# Side-chain replacements in a minibinder against a thioesterase domain-containing protein

The target is a thioesterase domain-containing protein.

Target sequence: MSPRARPDPVQVVKQRRDAALTALVDGVPYIRFLGIQFDRRGDELTAIMPFDEKLIGNPILPALHGGATAAFLEVTAIIGLSWNLLWSEIESGAFDAEALAGGQMPRLPRTVDFTVDYLRSGLPRDAYARARVTRAGRRYGSVHVEAWQDNRDRPFAQAQGHFVMPRKDG

Starting minibinder: SKEGIDEELYQVMVHIMNMIKNASPEAVYQAFDDARAQLNRILASLGDSPEDQERKLDVNEVLEFLDEQEAAFRAEQARKAQ

Predicted complex (target, then binder):
């Protein structure tokens, strides 16, 4: 009789989800370079880009660099798509969580198109972003991303992206 | 090759999104037609092995992507004509 047939306790599942997210994020050097963090609450992810002077693009305003803002949005989209797929595969046994901890990274979505709208200046403060997956196909995904600072209902930038999803264990 | 098909599917999607943004409507419609023809040739080259069956699912999903993007493009063109 295998005790693995029973569901794990809620706290064990939460710890494993957080560890998997951390391992995924730590495996991407550009996320570390920008200082981007992810806060998970249930199935919802919020990306956080803590302010750092290196992120300033216009020193006169001052304003966040538009390129940094675009990278923040794209990272948020890619992690949003990747995290749900990765966790689903770990839960089903299709991907080994110990391999992830050992540095085996899953393949990430590949950007087909990413369009950014700069709605207003990003201020020299922390920024937050959230992805909404609009299509999650086996090989094709679409995501809408919004970034905000002081008011979630007033984003300073948004984006739409289309991605090729990685092949399932090939 | 399997890697060759994956790259072809990716390049089809990238090309379509570029055409939608940058080309005349007539060129965009031609690009959709050309993309479908390419994908149908790939489908015709696939057999009945389990791996080829998985590939057919992949190619069919990209055909679905093309249908969705063309429908959106046509709706936008109709709106501009008003």
């Amino acid at each position: 009789m295998s005790p693995r047939a029973r569901p794990d306790p809620v706290q064990v599942v939460k710890q494993r989800r957080d560890a998997a997210l951390t391992a995924l994020v730590d495996g991407v050097p550009y996320i570390r370079f920008l200082g981007i963090q992810f806060d998970r609450r249930g199935d919802e992810l919020t990306a956080i880009m803590p302010f750092d002077e290196k992120l300033i693009g216009n020193p006169i305003l001052p304003a966040l660099h538009g390129g940094a803002t675009a990278a923040f949005l794209e990272v948020t989209a890619i992690i949003g798509l990747s995290w749900n797929l990765l966790w689903s595969e770990i839960e089903s046994g299709a991907f080994d969580a110990e391999a992830l901890a050992g540095g085996q990274m899953p393949r990430l979505p590949r950007t087909v198109d990413f369009t950014v709208d700069y709605l207003r200046s990003g201020l020299p403060r922390d920024a937050y972003a959230r992805a909404r997956v609009t299509r999650a196909g086996r090989r094709y995904g679409s995501v809408h991303v919004e970034a905000w600072q002081d008011n979630r209902d007033r984003p300073f930038a948004q984006a739409q992206g289309h991605f090729v999803m990685p092949r399932k264990d090939g | 090759s399997k890697e060759g098909i994956d790259e072809e599917l990716y390049q089809v999607m990238v090309h379509i999104m570029n055409m939608i943004k940058n080309a005349s409507p007539e060129a965009v419609y031609q690009a959709f037609d050309d993309a479908r023809a390419q994908l149908n040739r790939i489908l015709a080259s696939l057999g009945d092995s389990p791996e080829d069956q998985e590939r057919k699912l992949d190619v069919n999903e990209v055909l679905e992507f093309l249908d969705e993007q063309e429908a959106a493009f046509r709706a936008e063109q109709a709106r501009k004509a008003q």

Every structure and binding effect described here is computed rather than measured.

## Met17Arg + Glu61Asp

Relative to the starting binder, Met17Arg + Glu61Asp strengthens the predicted association. On helix 1, Arg17 retains methionine's packing against target Asp113 and His162 and adds a salt bridge to Asp113. On helix 3, the shorter Asp61 keeps the bridge to target Arg135 and hydrogen bonds to the Arg138 and Arg139 backbone, adding another to that of Tyr140. Either replacement could be responsible, and both enter the running best.

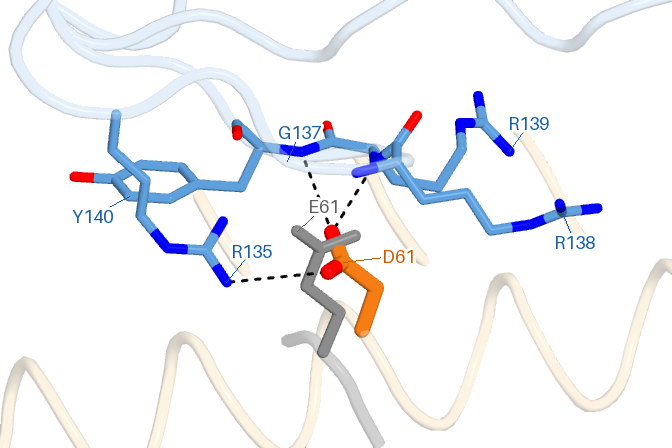
Glu61Asp, with the old side chain gray, the new one orange, and target residues including Arg135 and Tyr140 blue. In every panel, a dashed line is a polar contact in that particular model; the discussion ignores those that don't recur across predictions.

## Asp6Trp + Lys21His

In the predictions, Asp6Trp + Lys21His appears to compromise binding. Helix 1 loses two salt bridges: Trp6 rests against target Arg167 instead of pairing with Arg139, and His21 offers target Asp113 only a hydrogen bond. Lost charge pairing is the likely cost.

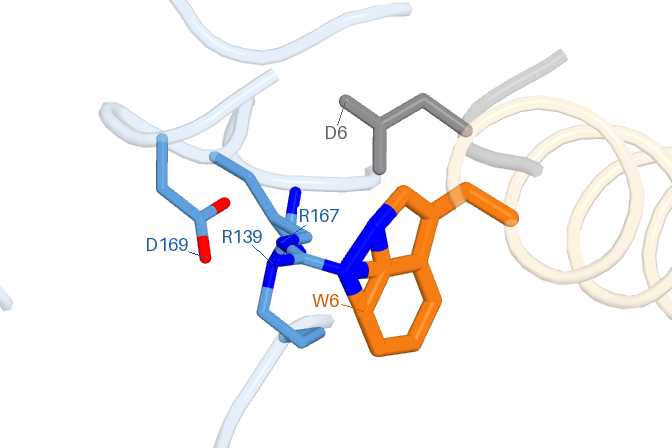
Asp6Trp beside target Arg139 and Arg167.

## Arg17Asn + Asp61Trp

The Arg17Asn + Asp61Trp candidate shows far poorer predicted binding. It cannot be placed reliably, so its contacts are unknown. Plausibly, asparagine lacks the charge to hold target Asp113, while bulky tryptophan cannot reproduce aspartate's hydrogen bonds to the target backbone.

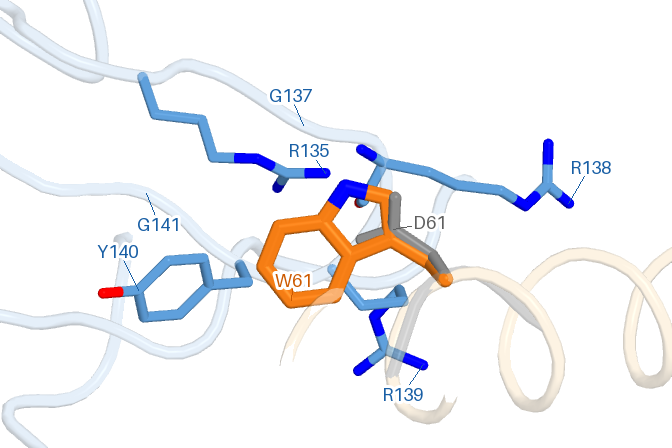
Asp61Trp laid onto the running best's pose, near target Arg135 and Gly137 to Gly141.

## Lys2Gln + Asp58Met

Consider Lys2Gln + Asp58Met, which is predicted to hurt binding severely. Gln2 removes a positive charge near target Arg167, but Met58, on helix 3, forfeits salt bridges to target Arg138 and Arg139. The binder's Asp61 also loses hydrogen bonds, suggesting that disruption along this target loop outweighs any relief from repulsion.

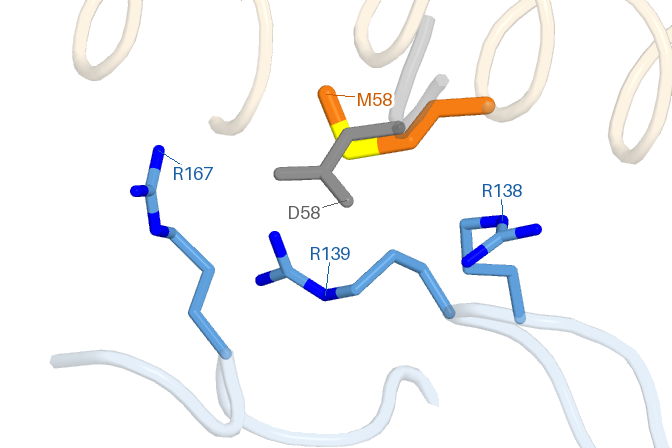
Asp58Met with target Arg138, Arg139 and Arg167.

## Arg17Leu + Glu68Leu

For Arg17Leu + Glu68Leu, the computed verdict is strongly unfavorable. Leu17 still lies against target Val112 and His162 but cannot pair with Asp113, and Leu68, on helix 3, gives up the bridge to target Arg135. Nonpolar side chains seem a poor exchange at one or both sites.

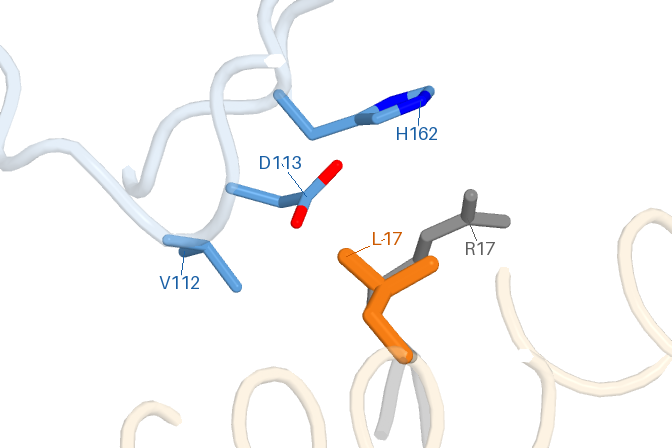
Arg17Leu with target Val112, Asp113 and His162.

## Glu54Leu + Asp58Arg

Relative to the running best, Glu54Leu + Asp58Arg greatly weakens the modelled association. Both acids' salt bridges to target Arg138 disappear, and Arg58 brings positive charge close to target Arg139 and Arg167. Attraction probably gives way to repulsion at this basic patch.

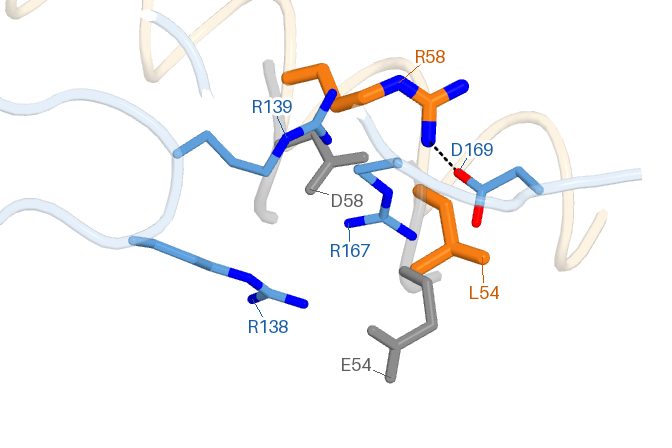
Glu54Leu + Asp58Arg near target Arg138, Arg139 and Arg167.

## Glu7Arg + Met13Tyr

As computed, Glu7Arg + Met13Tyr appears to impair binding. Arg7 loses glutamate's bridge to target Arg110, and the binder's Tyr10 no longer packs there. Tyr13 reaches target His162 but relinquishes Arg139 and Val164. Either the reversed charge or the larger ring may unsettle helix 1.

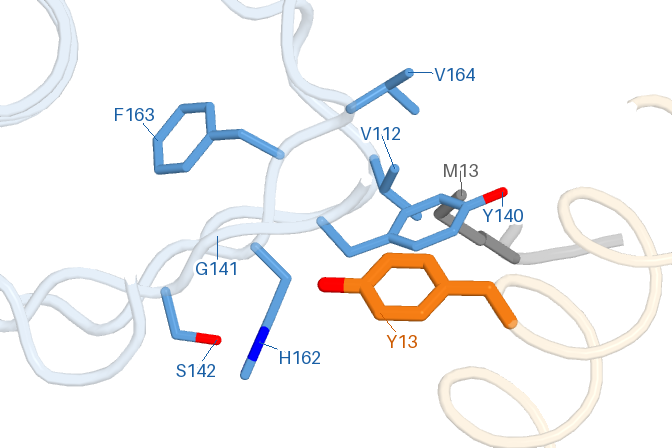
Met13Tyr among target Val112, Tyr140, His162 and Val164.

## Asp6Ser + Glu7Arg

The Asp6Ser + Glu7Arg candidate shows poorer predicted binding. Ser6 only grazes target Arg139, aspartate's former partner, and Arg7 again fails to engage target Arg110. The binder's Asp58 also loses its Arg139 bridge. This stretch of helix 1 seems to suit the nearby arginines better when acidic.

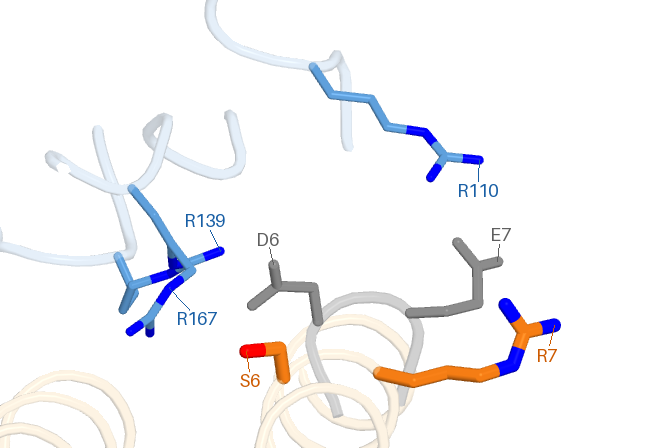
Asp6Ser + Glu7Arg with target Arg110, Arg139 and Arg167.

## Val62Asp + Glu68Ile

Next comes Val62Asp + Glu68Ile, which is expected to hurt binding substantially. Unlike valine, Asp62 forms a salt bridge with target Arg139, but the binder's Asp58 loses its own, so the acids may compete. Ile68 keeps only marginal contact with target Arg135 and may be ill suited to that polar setting.

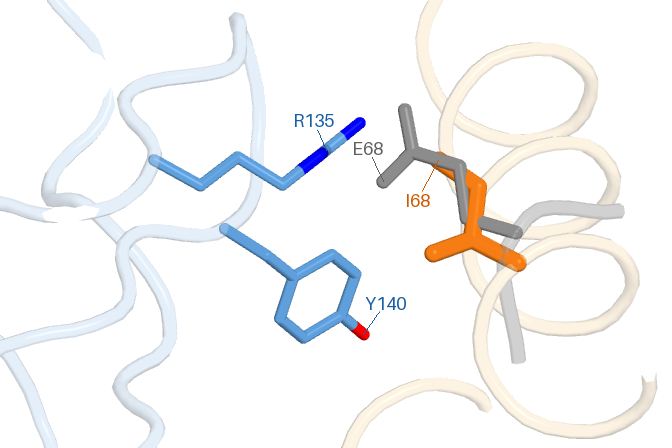
Glu68Ile beside target Arg135 and Tyr140.

## Gln30Ala + Glu68Gln

For Gln30Ala + Glu68Gln, the predicted verdict is favorable. Position 30, on helix 2, has no lasting target contact before or after, and Gln68 surrenders the bridge to target Arg135. The contacts do not explain the gain, although they suggest that this bridge is dispensable. Both replacements join the running best.

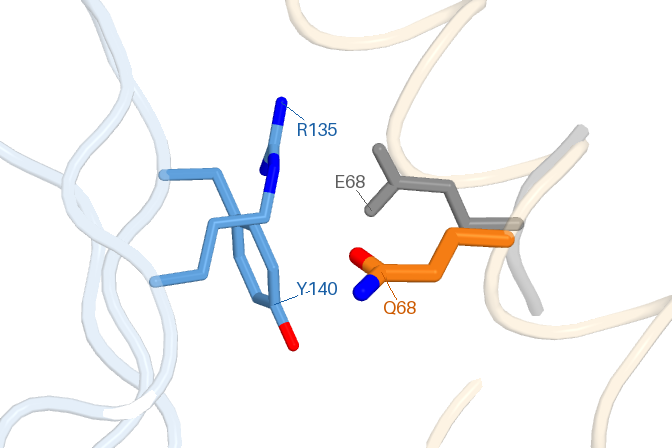
Glu68Gln beside target Arg135 and Tyr140.

## Asp6Gln + Lys21Asn

Relative to the running best, Asp6Gln + Lys21Asn weakens the predicted association. Asp6 now bridges target Arg139 and Arg167, and Lys21 bridges target Asp113, whereas the amides manage only hydrogen bonds to Arg139 and Asp113. Polarity apparently cannot substitute for charge at one or both positions.

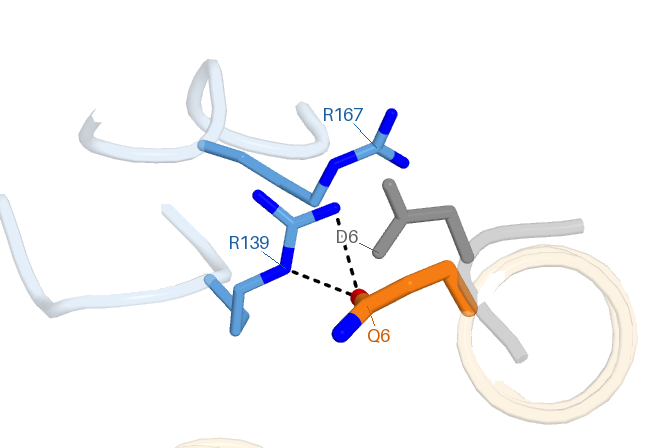
Asp6Gln with target Arg139 and Arg167.

## Glu7Lys + Arg17Lys

In the predictions, Glu7Lys + Arg17Lys appears to compromise binding sharply. Lys17 preserves arginine's contacts, including the bridge to target Asp113, but Lys7 loses target Arg110 and the binder's Tyr10 leaves target Val112. Positive charge at position 7 is again suspect, though a cost from losing arginine's broad guanidinium group cannot be excluded.

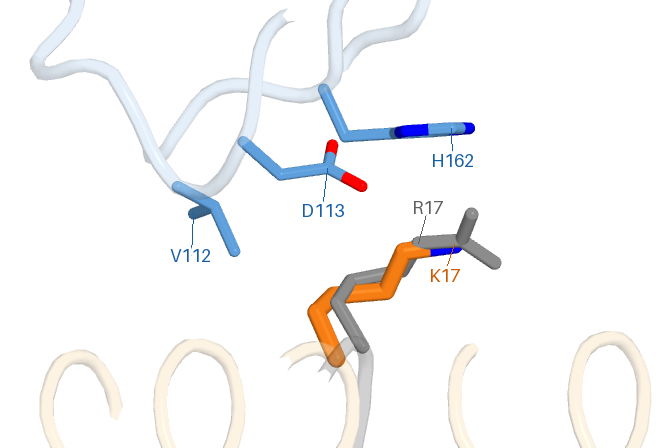
Arg17Lys with target Val112, Asp113 and His162.

## Leu57Ile + Phe65Ile

The Leu57Ile + Phe65Ile candidate shows much poorer computed binding. The two helix 3 positions still contact target Arg138 and Tyr140, respectively, while the binder's Asp61 loses its bond to Tyr140 and Met13 leaves target Val164. These modest changes hardly explain so large a drop; beta-branched isoleucine may fit the helix less well.

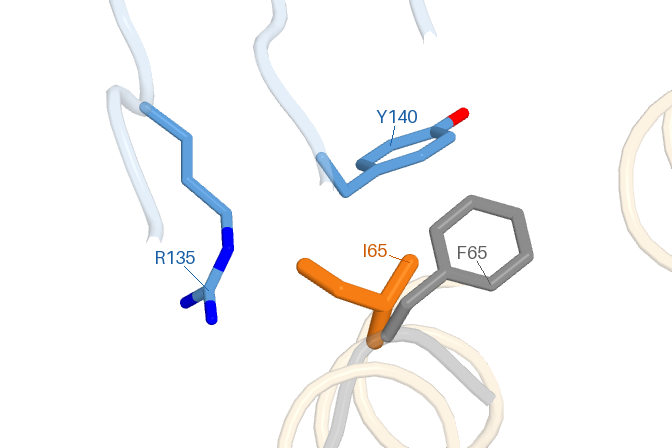
Phe65Ile near target Arg135 and Tyr140.

## Met13Val + Arg55Tyr

Consider Met13Val + Arg55Tyr, which is predicted to help binding. The smaller Val13 keeps target Tyr140 while releasing Val112 and Val164. Tyr55 removes a positive charge from helix 3 near target Arg138 and Arg167, and the binder's Asp58 gains a bridge to Arg167. Reduced repulsion may outweigh the loss of bridges from binder Asp6 and Glu7 to target Arg139 and Arg110, but neither replacement is tested alone. Both are carried forward.

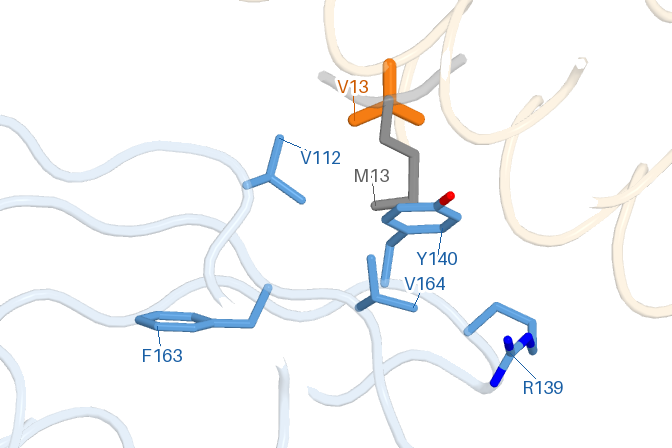
Met13Val among target Val112, Tyr140 and Val164.

## Glu54Gln + Leu57Trp

For Glu54Gln + Leu57Trp, the modelled verdict is essentially neutral. Gln54 trades a salt bridge for a hydrogen bond to target Arg138, and Trp57 lies against that arginine as leucine does. The replacements may each be tolerated or may offset one another, and neither is kept.

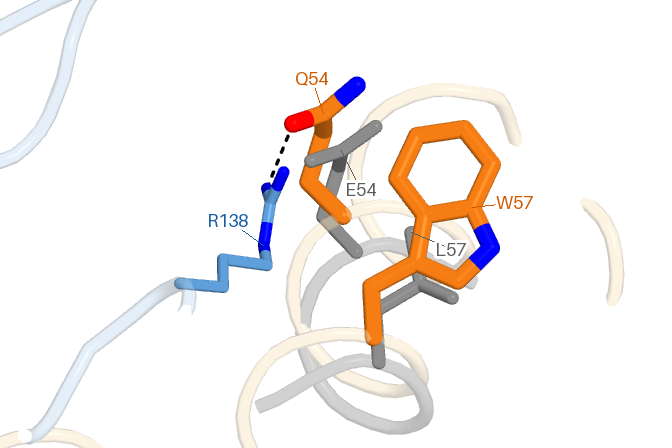
Glu54Gln + Leu57Trp around target Arg138.

## Leu57Gln + Asp61Ile

Relative to the running best, Leu57Gln + Asp61Ile greatly weakens the predicted association. No dependable arrangement of the complex emerges. Isoleucine cannot supply aspartate's bridge to target Arg135 or its hydrogen bonds to the adjoining loop, a likely cause, although glutamine may also cover target Arg138 less well than leucine.

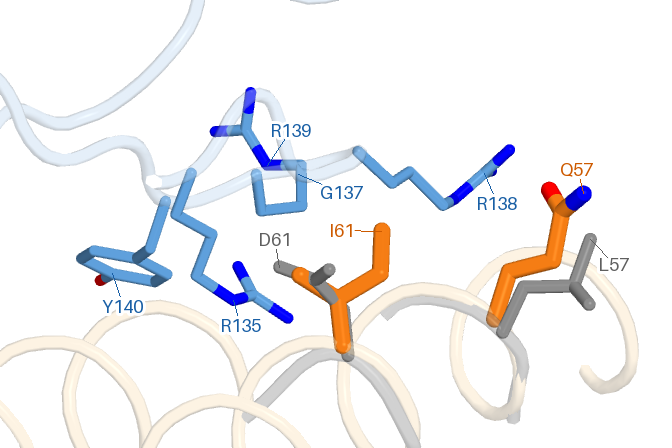
Leu57Gln + Asp61Ile laid onto the running best's pose, near target Arg135 and Gly137 to Tyr140.

## Arg17Asp + Leu57Phe

As computed, Arg17Asp + Leu57Phe appears to impair binding severely. The binder's placement is uncertain, but Asp17 would presumably repel target Asp113, with which arginine pairs. Phe57, replacing the leucine against target Arg138, seems the lesser suspect, since a candidate with tryptophan there is tolerated.

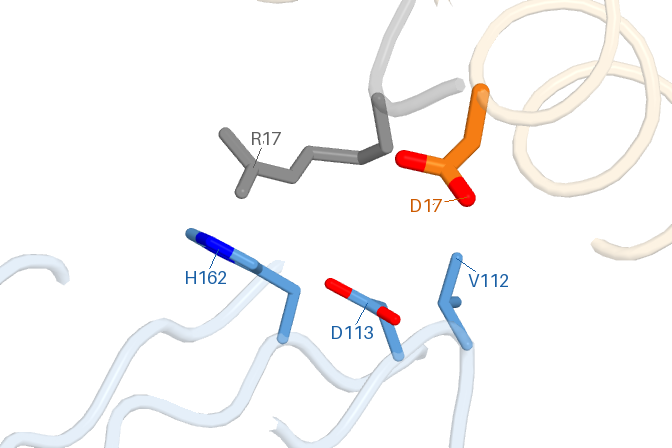
Arg17Asp with target Val112, Asp113 and His162.

## Met13Val + Met17Arg + Gln30Ala + Arg55Tyr + Glu61Asp + Glu68Gln

The best design overall carries these six replacements. Its interface is confidently modelled, and it is predicted to bind far better than the starting design.

Final sequence: SKEGIDEELYQVVVHIRNMIKNASPEAVYAAFDDARAQLNRILASLGDSPEDQEYKLDVNDVLEFLDQQEAAFRAEQARKAQ

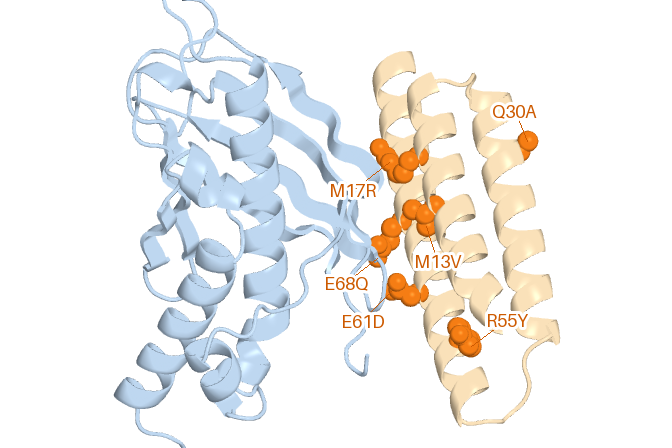
The whole final complex, with the target pale blue, the binder pale orange, and side chains that differ from the start as orange spheres.

The predictions favor a binder whose helices 1 and 3 complement the target's charges, although paired replacements leave individual contributions uncertain. On helix 3, they favor aspartate at 61, to engage target Arg135 and the backbone from Arg138 to Tyr140, and aspartate at 58, to pair with target Arg138 and Arg167. Around these, they prefer an uncharged residue at 55, leucine or possibly tryptophan at 57, phenylalanine at 65, and polar side chains at 54 and 68.

On helix 1, the predictions favor arginine at 17 and lysine at 21 facing target Asp113, with acids at 6 and 7. Binder Tyr10 and Val13 supply packing against target Arg110, Val164 and Tyr140. The features to avoid are positive charge at binder positions 7 and 58, loss of it at 17, and hydrophobic side chains in place of the aspartates at 58 and 61.